User: How does this starting design, a 90-residue minibinder, sit on its target, a gamma carbonic anhydrase family protein from Pseudomonadota?

Target: SHHSPYNKAGYPTLIGEGVTVGHGCIIHACSIGDYSLIGMGACILDGARVERHGFVSAGAVVGPGKVVGEGELWVGNPARPARTLSDKEIESLHYSADHYVRLKD

Starting binder: SQDAIEVIMRHLNELQEYLQENPNATFEEAREFIRDLAREFREEVGEDEDSEEGPFNVDFFFFHMLSLVASFGIDPGDDVDELYDEFENI

The two are predicted to dock like this:
């Protein structure tokens, strides 16, 4: 399939501390807060923000300018909030960040 | 290990295929399928009697499975933390 080239408008992509990014994601000209998880194959489009502890489900498409709130799980295309994350899920985001970095070594 | 994440990704594909083929699946039906995947996951990443990673690997596995289930509009119900406790004991 056809794929837009890199955004030449110069919008930055800002990725916070401890963010886990699944395979095959498109993350472009957006900001992603600390300890968020971007699911496999997800798309985060221009101007979108994922706040701290945001979880974007596999395959989800977060539209331009949308904000995934702190501790929210967003799903689907177009992505919509499904629920807030449980305490165990928040803990898993932090453990994933530490575990994922070590695995890359 | 790097292998655990890759195994999770393969099982996500299997769950996706199941949900696509069973569009009226209930959470209970999806949960039973996920239980089978969790047993396969444990076998593939190995049992590690001394590792604190065991419970984390299962929780992380289930985290991805639940997010995919949610993407199909299937509600896991009220007590998600209890589901994690259940799956940690598979």
């Amino acid at each position: 399939s056809h794929h837009s080239p890199y955004n030449k408008a110069g919008y930055p992509t800002l990725i916070g501390e401890g963010v886990t990014v699944g395979h095959g994601c498109i993350i472009h000209a957006c900001s992603i807060g600390d300890y968020s998880l971007i699911g496999m194959g997800a798309c985060i489009l221009d101007g979108a923000r994922v706040e701290r502890h945001g979880f974007v489900s596999a395959g989800a498409v977060v539209g331009p300018g949308k904000v995934v709130g702190e501790g929210e799980l967003w799903v689907g295309n177009p992505a919509r909030p499904a629920r807030t994350l449980s305490d165990k899920e928040i803990e898993s985001l932090h453990y994933s960040a530490d575990h994922y970095v070590r695995l890359k070594d | 290990s790097q292998d655990a994440i890759e195994v999770i990704m393969r099982h996500l594909n299997e769950l996706q295929e199941y949900l696509q083929e069973n569009p009226n699946a209930t959470f209970e039906e999806a949960r039973e399928f996920i239980r089978d995947l969790a047993r396969e996951f444990r076998e593939e990443v190995g049992e590690d009697e001394d590792s604190e990673e065991g419970p984390f690997n299962v929780d992380f596995f289930f985290f991805h499975m639940l997010s995919l289930v949610a993407s199909f509009g299937i509600d896991p119900g009220d007590d998600v933390d209890e589901l994690y406790d259940e799956f940690e004991n598979i």

Model: All structures and binding outcomes here are predicted from modelled complexes, not measured. The binder's helix 3 lies against target Phe55 and a target helix bearing Ser92, Leu93, Tyr95 and Ser96. Helix 4 makes polar contacts with target Ser86, Lys88 and Glu89, while helix 1 meets target Met40, Tyr100 and Leu103. Each variant substitutes binder residues in the reference, the best design so far.

User: Characterise the effect of Ser1Tyr, Phe56Leu, Ala70Trp and Tyr84Trp together.

Model: Predicted binding suffers greatly, and no reliable pose emerges. Tryptophan adds bulk at both 70 and 84, and replaces the helix 4 tyrosine that hydrogen-bonds to target Glu89. Any of the four changes could be responsible.

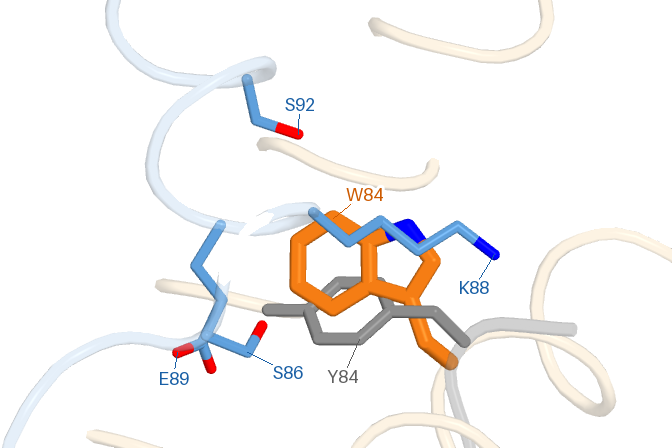
Tyr84Trp near target Lys88 and Glu89, with the old side chain gray, the new one orange and target residues blue. In every panel, a dashed line is a polar contact in that particular model; the description keeps to bonds found in a majority of the models.

User: Is Phe56Leu alone an upgrade?

Model: It is a predicted sidegrade, so the reference stands. This helix 3 position keeps its contact with target Tyr95 and loses Ser96, suggesting that the aromatic ring is dispensable.

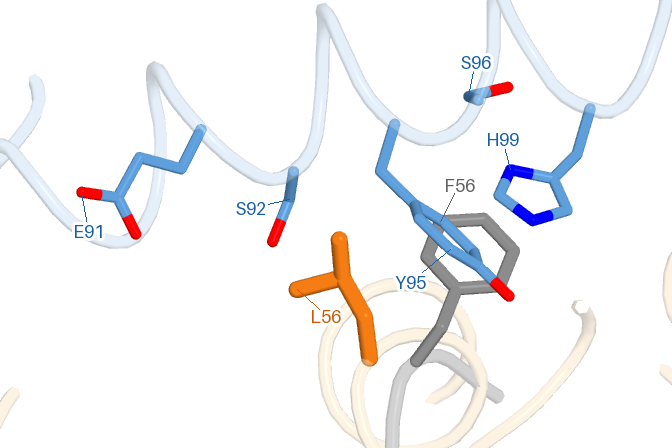
Phe56Leu near target Tyr95 and Ser96.

User: Could Asp59Asn with Phe63Met boost affinity?

Model: Yes, predicted binding improves, making this the reference. In helix 3, Met63 retains phenylalanine's contacts with target Phe55, Leu85, Glu89 and Leu93, though not Ser92. Neutral Asn59 only grazes target Lys88 and Ser92, as aspartate did, and binder Ser67 gains a hydrogen bond to target Ser57. Flexible methionine may fit this largely hydrophobic patch better, but neither substitution is tested alone.

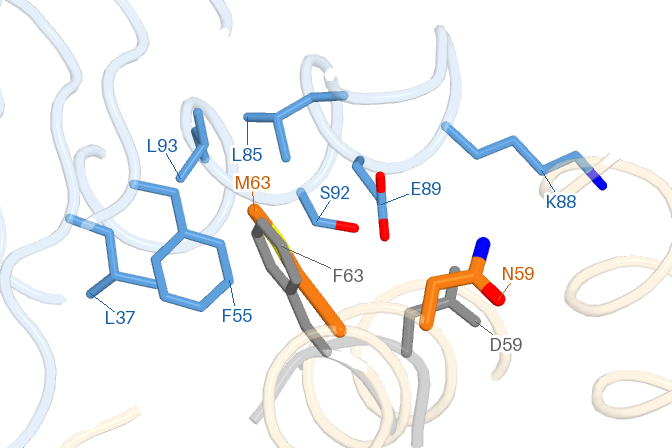
Phe63Met and Asp59Asn near target Phe55, Lys88, Ser92 and Leu93.

User: How does Phe56Gln affect binding?

Model: Binding is predicted to improve, and Gln56 is kept. Phenylalanine touches target Ser92 and Tyr95, glutamine just Tyr95. A polar side chain may suit a partly exposed spot, though the contacts alone don't explain the gain.

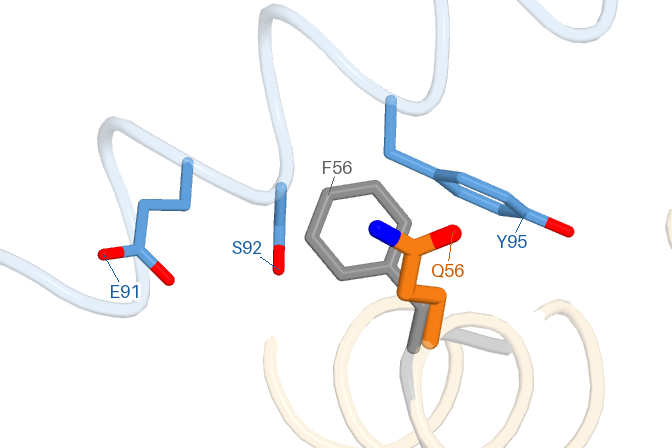
Phe56Gln near target Ser92 and Tyr95.

User: Is Asp81Phe an upgrade?

Model: No, it is a large predicted downgrade, with no dependable pose. In helix 4, Asp81 hydrogen-bonds to target Ser86 and the backbone of Lys88. Phenylalanine's ring can make neither bond, which probably outweighs removing a negative charge near target Asp87.

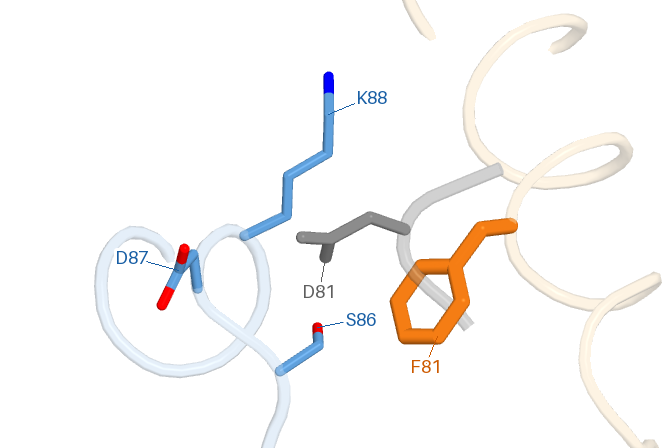
Asp81Phe, laid onto the reference pose, near target Ser86, Asp87 and Lys88.

User: Could Glu53His with Asp81Trp strengthen binding?

Model: No, expected binding falls. Trp81 rests against target Lys88, Glu89 and Ser92 without aspartate's hydrogen bonds, and His53 in helix 3 loses faint contacts with target Tyr95 and Arg102. The pose shifts, taking binder Gln56 and Asn57 off target Tyr95. New contacts elsewhere apparently don't compensate.

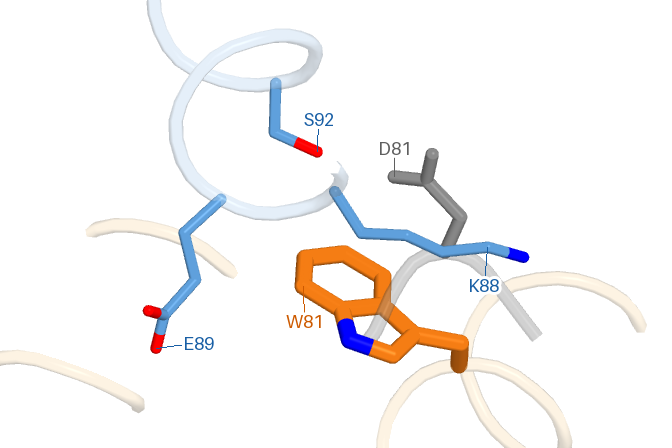
Asp81Trp near target Lys88, Glu89 and Ser92, with the old binder laid onto the new pose.

User: Characterise the effect of Ser71Trp with Tyr84Arg.

Model: Predicted binding suffers badly, leaving the pose uncertain. Ser71 in helix 3 sits against target Val75, where tryptophan may not fit. Arginine at 84 could pair with target Glu89, but might be repelled by Lys88, which tyrosine lies against.

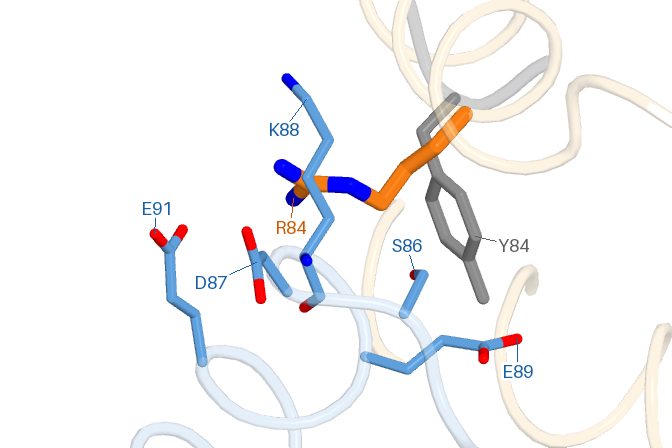
Tyr84Arg, laid onto the reference pose, near target Lys88 and Glu89.

User: Is Phe60Leu an upgrade?

Model: Yes, a predicted upgrade, and it joins the reference. This helix 3 position keeps target Tyr95 and Ser96 and trades Leu37 for Tyr100. Leucine stays hydrophobic while perhaps fitting the target helix more easily than a rigid ring.

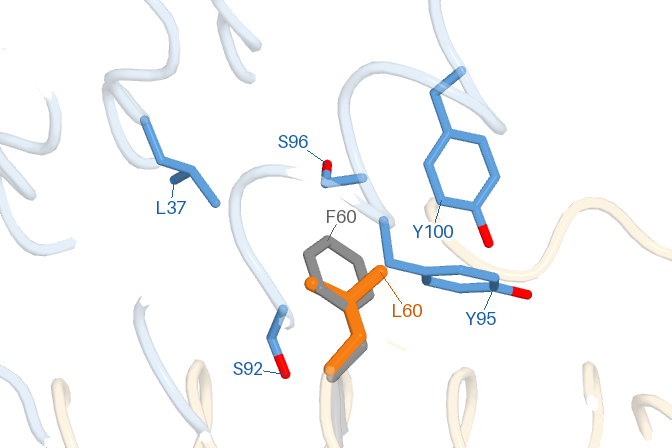
Phe60Leu near target Leu37, Tyr95, Ser96 and Tyr100.

User: Could Glu53Lys, Asn57Thr, Asn59Asp and Ala70Leu, all in helix 3, raise affinity?

Model: No, modelled binding drops sharply. Lys53 puts a positive charge near target Arg102. Thr57 keeps a hydrogen bond to target Tyr95, but loses asparagine's packing there and its bond to Tyr100. Asp59 and Leu70 make only glancing contacts. Repulsion and the lost bond are plausible causes.

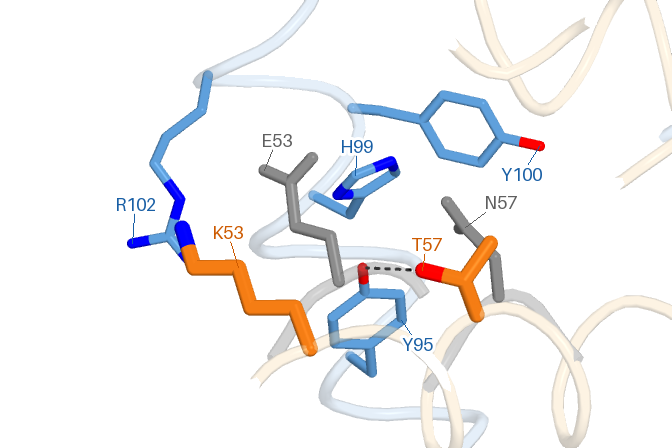
Asn57Thr and Glu53Lys near target Tyr95, Tyr100 and Arg102.

User: What do Gln56Ala and Ala70Ile do to binding?

Model: It suffers greatly in the prediction. Ala56 still touches target Tyr95, while Ile70 only brushes target Leu73, Val75, Ala82 and Arg83. The pose shifts, separating binder Ile5 from target Tyr100 and binder Val80 from target Ser86. Branched isoleucine may fit poorly, but its effect can't be separated from alanine's.

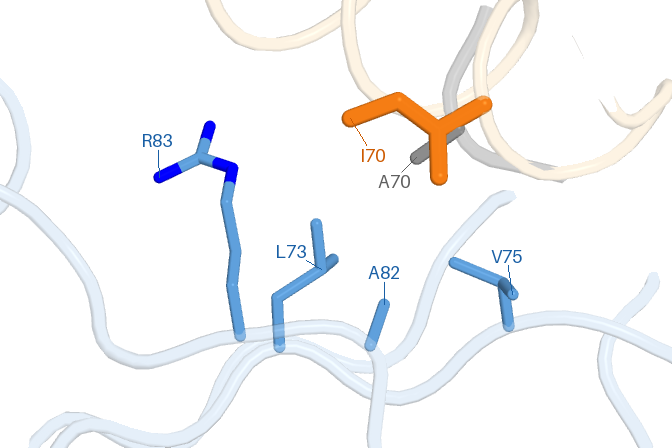
Ala70Ile near target Leu73, Val75, Ala82 and Arg83.

User: Is Ala70Glu an upgrade?

Model: Yes, it is predicted to be one, and it is carried forward. Alanine hardly reaches the target strands bearing Leu73, Val75 and Ala82. Glutamate lies against target Arg83 and forms a salt bridge with it, the likely source of the gain.

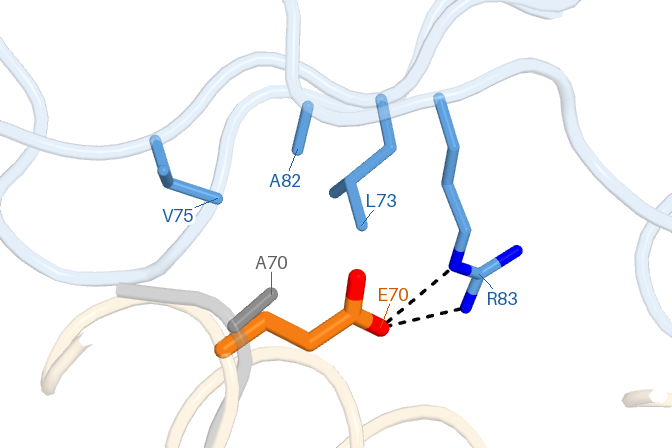
Ala70Glu near target Leu73, Val75, Ala82 and Arg83.

User: Could Gln56Phe, Pro76Glu, Asp81Tyr and Tyr84Trp boost affinity?

Model: No, computed binding falls steeply, with no trustworthy pose. Pro76 is a loop residue without steady target contact. The other substitutions reverse the favourable change at 56 and replace two hydrogen-bonding residues facing target Ser86, Lys88 and Glu89, so several losses may add up.

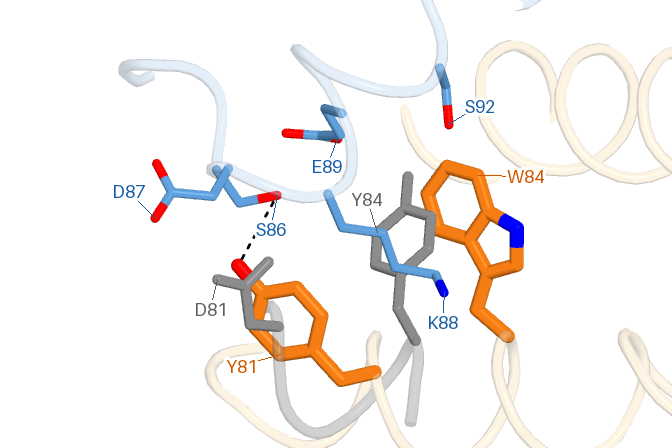
Tyr84Trp and Asp81Tyr near target Ser86, Lys88 and Glu89.

User: Characterise the effect of Gln2Asn, Glu53Asn, Leu60Gln and Tyr84Glu.

Model: Predicted binding is far poorer, and the pose is unresolved. Positions 2 and 53 have only marginal contacts to lose. More plausibly, Gln60 brings a polar group where leucine packs against target Tyr95 and Ser96, and Glu84 places an acid beside target Glu89.

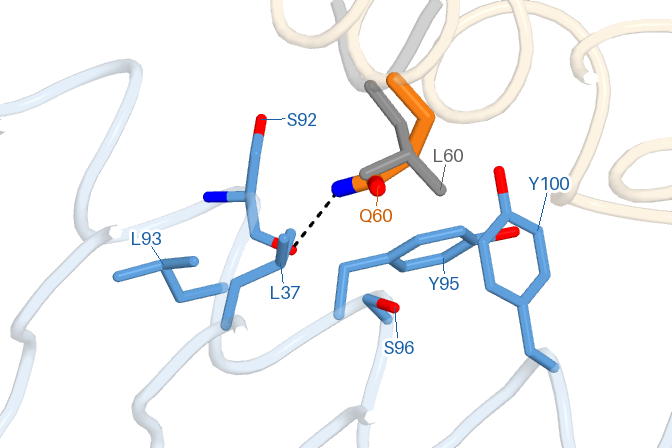
Leu60Gln near target Tyr95, Ser96 and Tyr100.

User: Is Glu6Ala an upgrade?

Model: It is more of a sidegrade in the model, and isn't kept. Neither side chain at this helix 1 position makes lasting contact with the target.

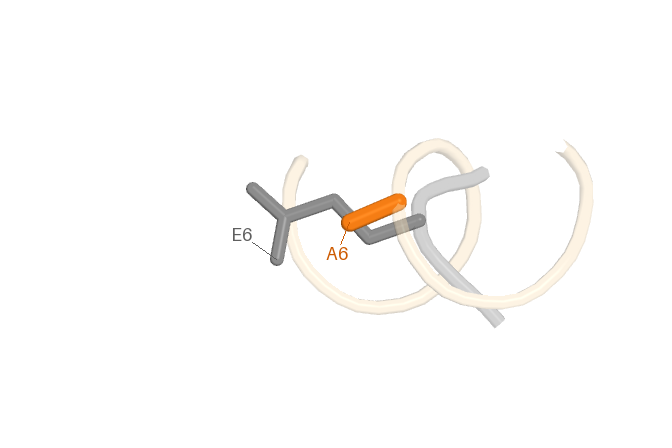
Glu6Ala, with no target residue close enough to draw.

User: Could Gln56Tyr, Glu70Asp, Tyr84Phe and Glu88Asp tighten binding?

Model: No, it is expected to weaken greatly. Tyr56 adds contacts with target Ser96 and His99, including a hydrogen bond to Ser96, but binder Asn57 and Leu60 come off target Tyr95. Asp70 keeps the bridge to target Arg83. In helix 4, Phe84 lacks the hydroxyl that bonds to target Glu89, and the shorter Asp88 loses the bridge to target Lys88. Conservative-looking substitutions can remove specific bonds.

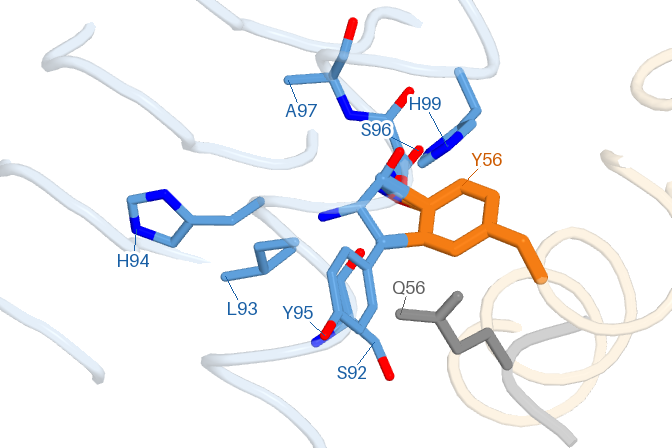
Gln56Tyr near target Tyr95, Ser96 and His99.

User: How do Glu43Arg, Glu44Ala, Ser67Ala and Phe87Met affect binding?

Model: Predicted binding improves, and all four enter the reference. In helix 3, Ala67 keeps target Phe55 and adds Leu73, although the backbone hydrogen bond to target Ser57 goes. Binder Met9 also gains target His23. Positions 43 and 44 in helix 2 and 87 in helix 4 make no steady target contact before or after. A methyl group plausibly suits the nonpolar patch at 67, but indirect effects of the others may contribute.

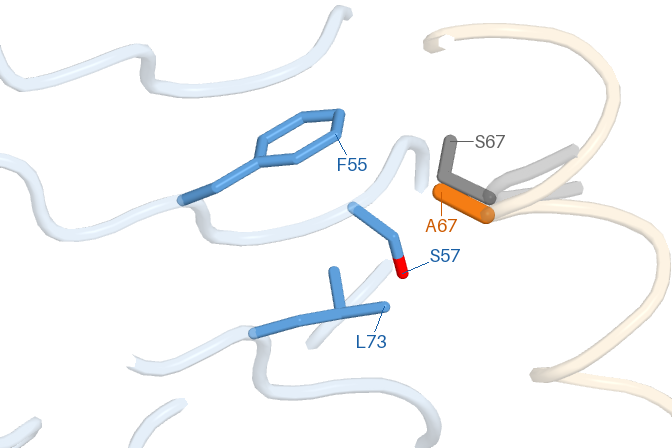
Ser67Ala near target Phe55, Ser57 and Leu73.

User: Is the combination of Asp3Tyr, Ala4Met, Leu60Ile and Asp81Asn an upgrade?

Model: No, a predicted downgrade. Asn81 preserves aspartate's hydrogen bonds without its charge, and Ile60 keeps leucine's partners. Near the binder's N-terminus, Tyr3 loses a light touch on target Leu103, while Met4 grazes target His99 and Tyr100. Binder Asn57 stops packing against target Tyr95, but these small changes leave the cause unclear.

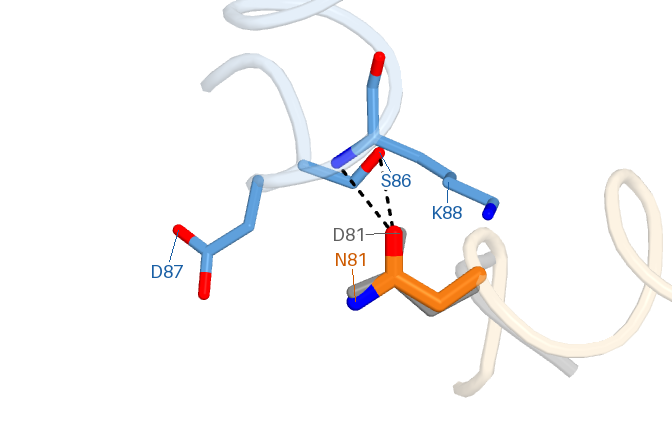
Asp81Asn near target Ser86, Asp87 and Lys88.

User: Could Leu60Gln, Met63Phe, Val80Glu and Asp81Gln improve affinity?

Model: No, predicted binding is much weaker, with no convincing pose. Leu60 and Met63 both pack against the target helix, and Val80 against target Arg83 and Ser86. Making 60 and 80 polar, restoring the ring at 63 and lengthening the hydrogen-bonding side chain at 81 could each hurt.

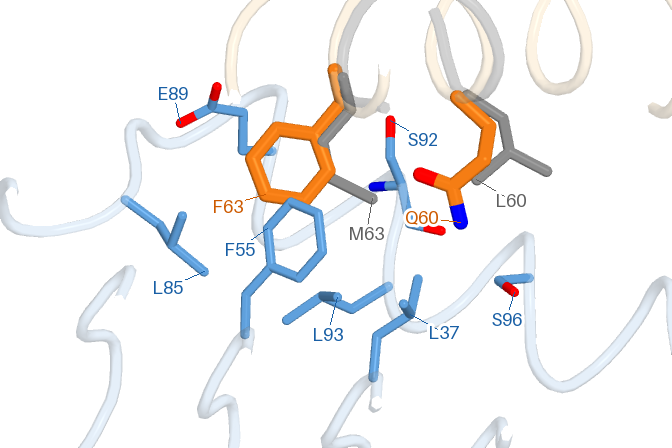
Met63Phe and Leu60Gln, laid onto the reference pose, near target Phe55, Leu93 and Ser96.

User: Characterise the effect of Asn57Asp.

Model: Predicted binding is essentially unaltered, so Asn57 stays. Similarly shaped aspartate keeps both the packing and the hydrogen bond with target Tyr95, suggesting that shape matters more here than charge.

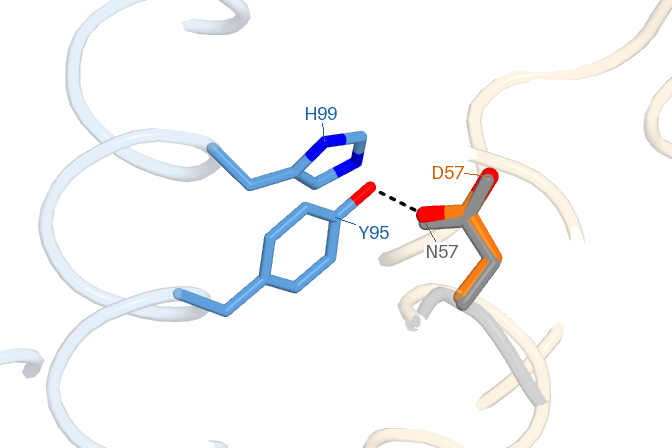
Asn57Asp near target Tyr95 and His99.

User: Which design is best overall?

Model: The one carrying Glu43Arg, Glu44Ala, Phe56Gln, Asp59Asn, Phe60Leu, Phe63Met, Ser67Ala, Ala70Glu and Phe87Met. It is predicted to bind far better than the start, with a confidently modelled interface.

Final binder: SQDAIEVIMRHLNELQEYLQENPNATFEEAREFIRDLAREFRRAVGEDEDSEEGPQNVNLFFMHMLALVESFGIDPGDDVDELYDEMENI

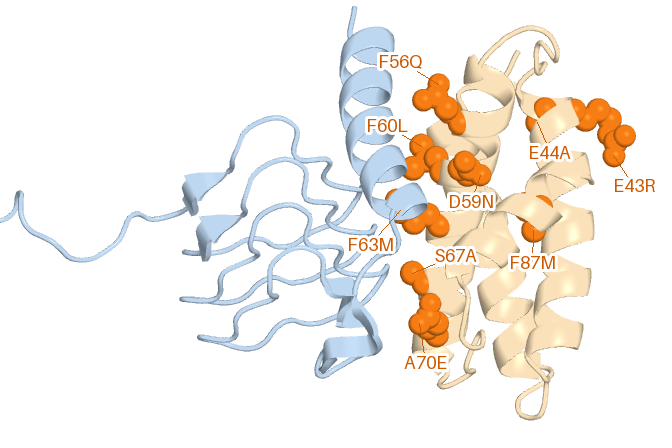
The final complex, with the target pale blue, the binder pale orange and side chains that differ from the start as orange spheres.

User: What does this target want from a binder?

Model: The predictions favour modest hydrophobic side chains along binder helix 3: Leu60 against target Tyr95 and Ser96, Met63 against target Phe55 and Leu93, and Ala67 against target Phe55 and Leu73. Polar residues flank them, with Gln56 and either asparagine or aspartate at 57 meeting target Tyr95, and Glu70 pairing with target Arg83. Support is clearest for Gln56, Leu60 and Glu70, each an improvement on its own.

In helix 4, they favour keeping Asp81 bonded to target Ser86 and the Lys88 backbone, Tyr84 bonded to target Glu89, and Asp85 and Glu88 bridging to target Lys88. Helix 1 adds hydrophobic contact through Ile5 on target Tyr100, and Met9 and Leu12 on target Met40.

They disfavour an aromatic ring at 81 most directly. On weaker evidence from combined substitutions, they also argue against replacing Tyr84, making 60 polar, putting bulky hydrophobic residues at 70 or 71, and placing a positive charge at 53 near target Arg102.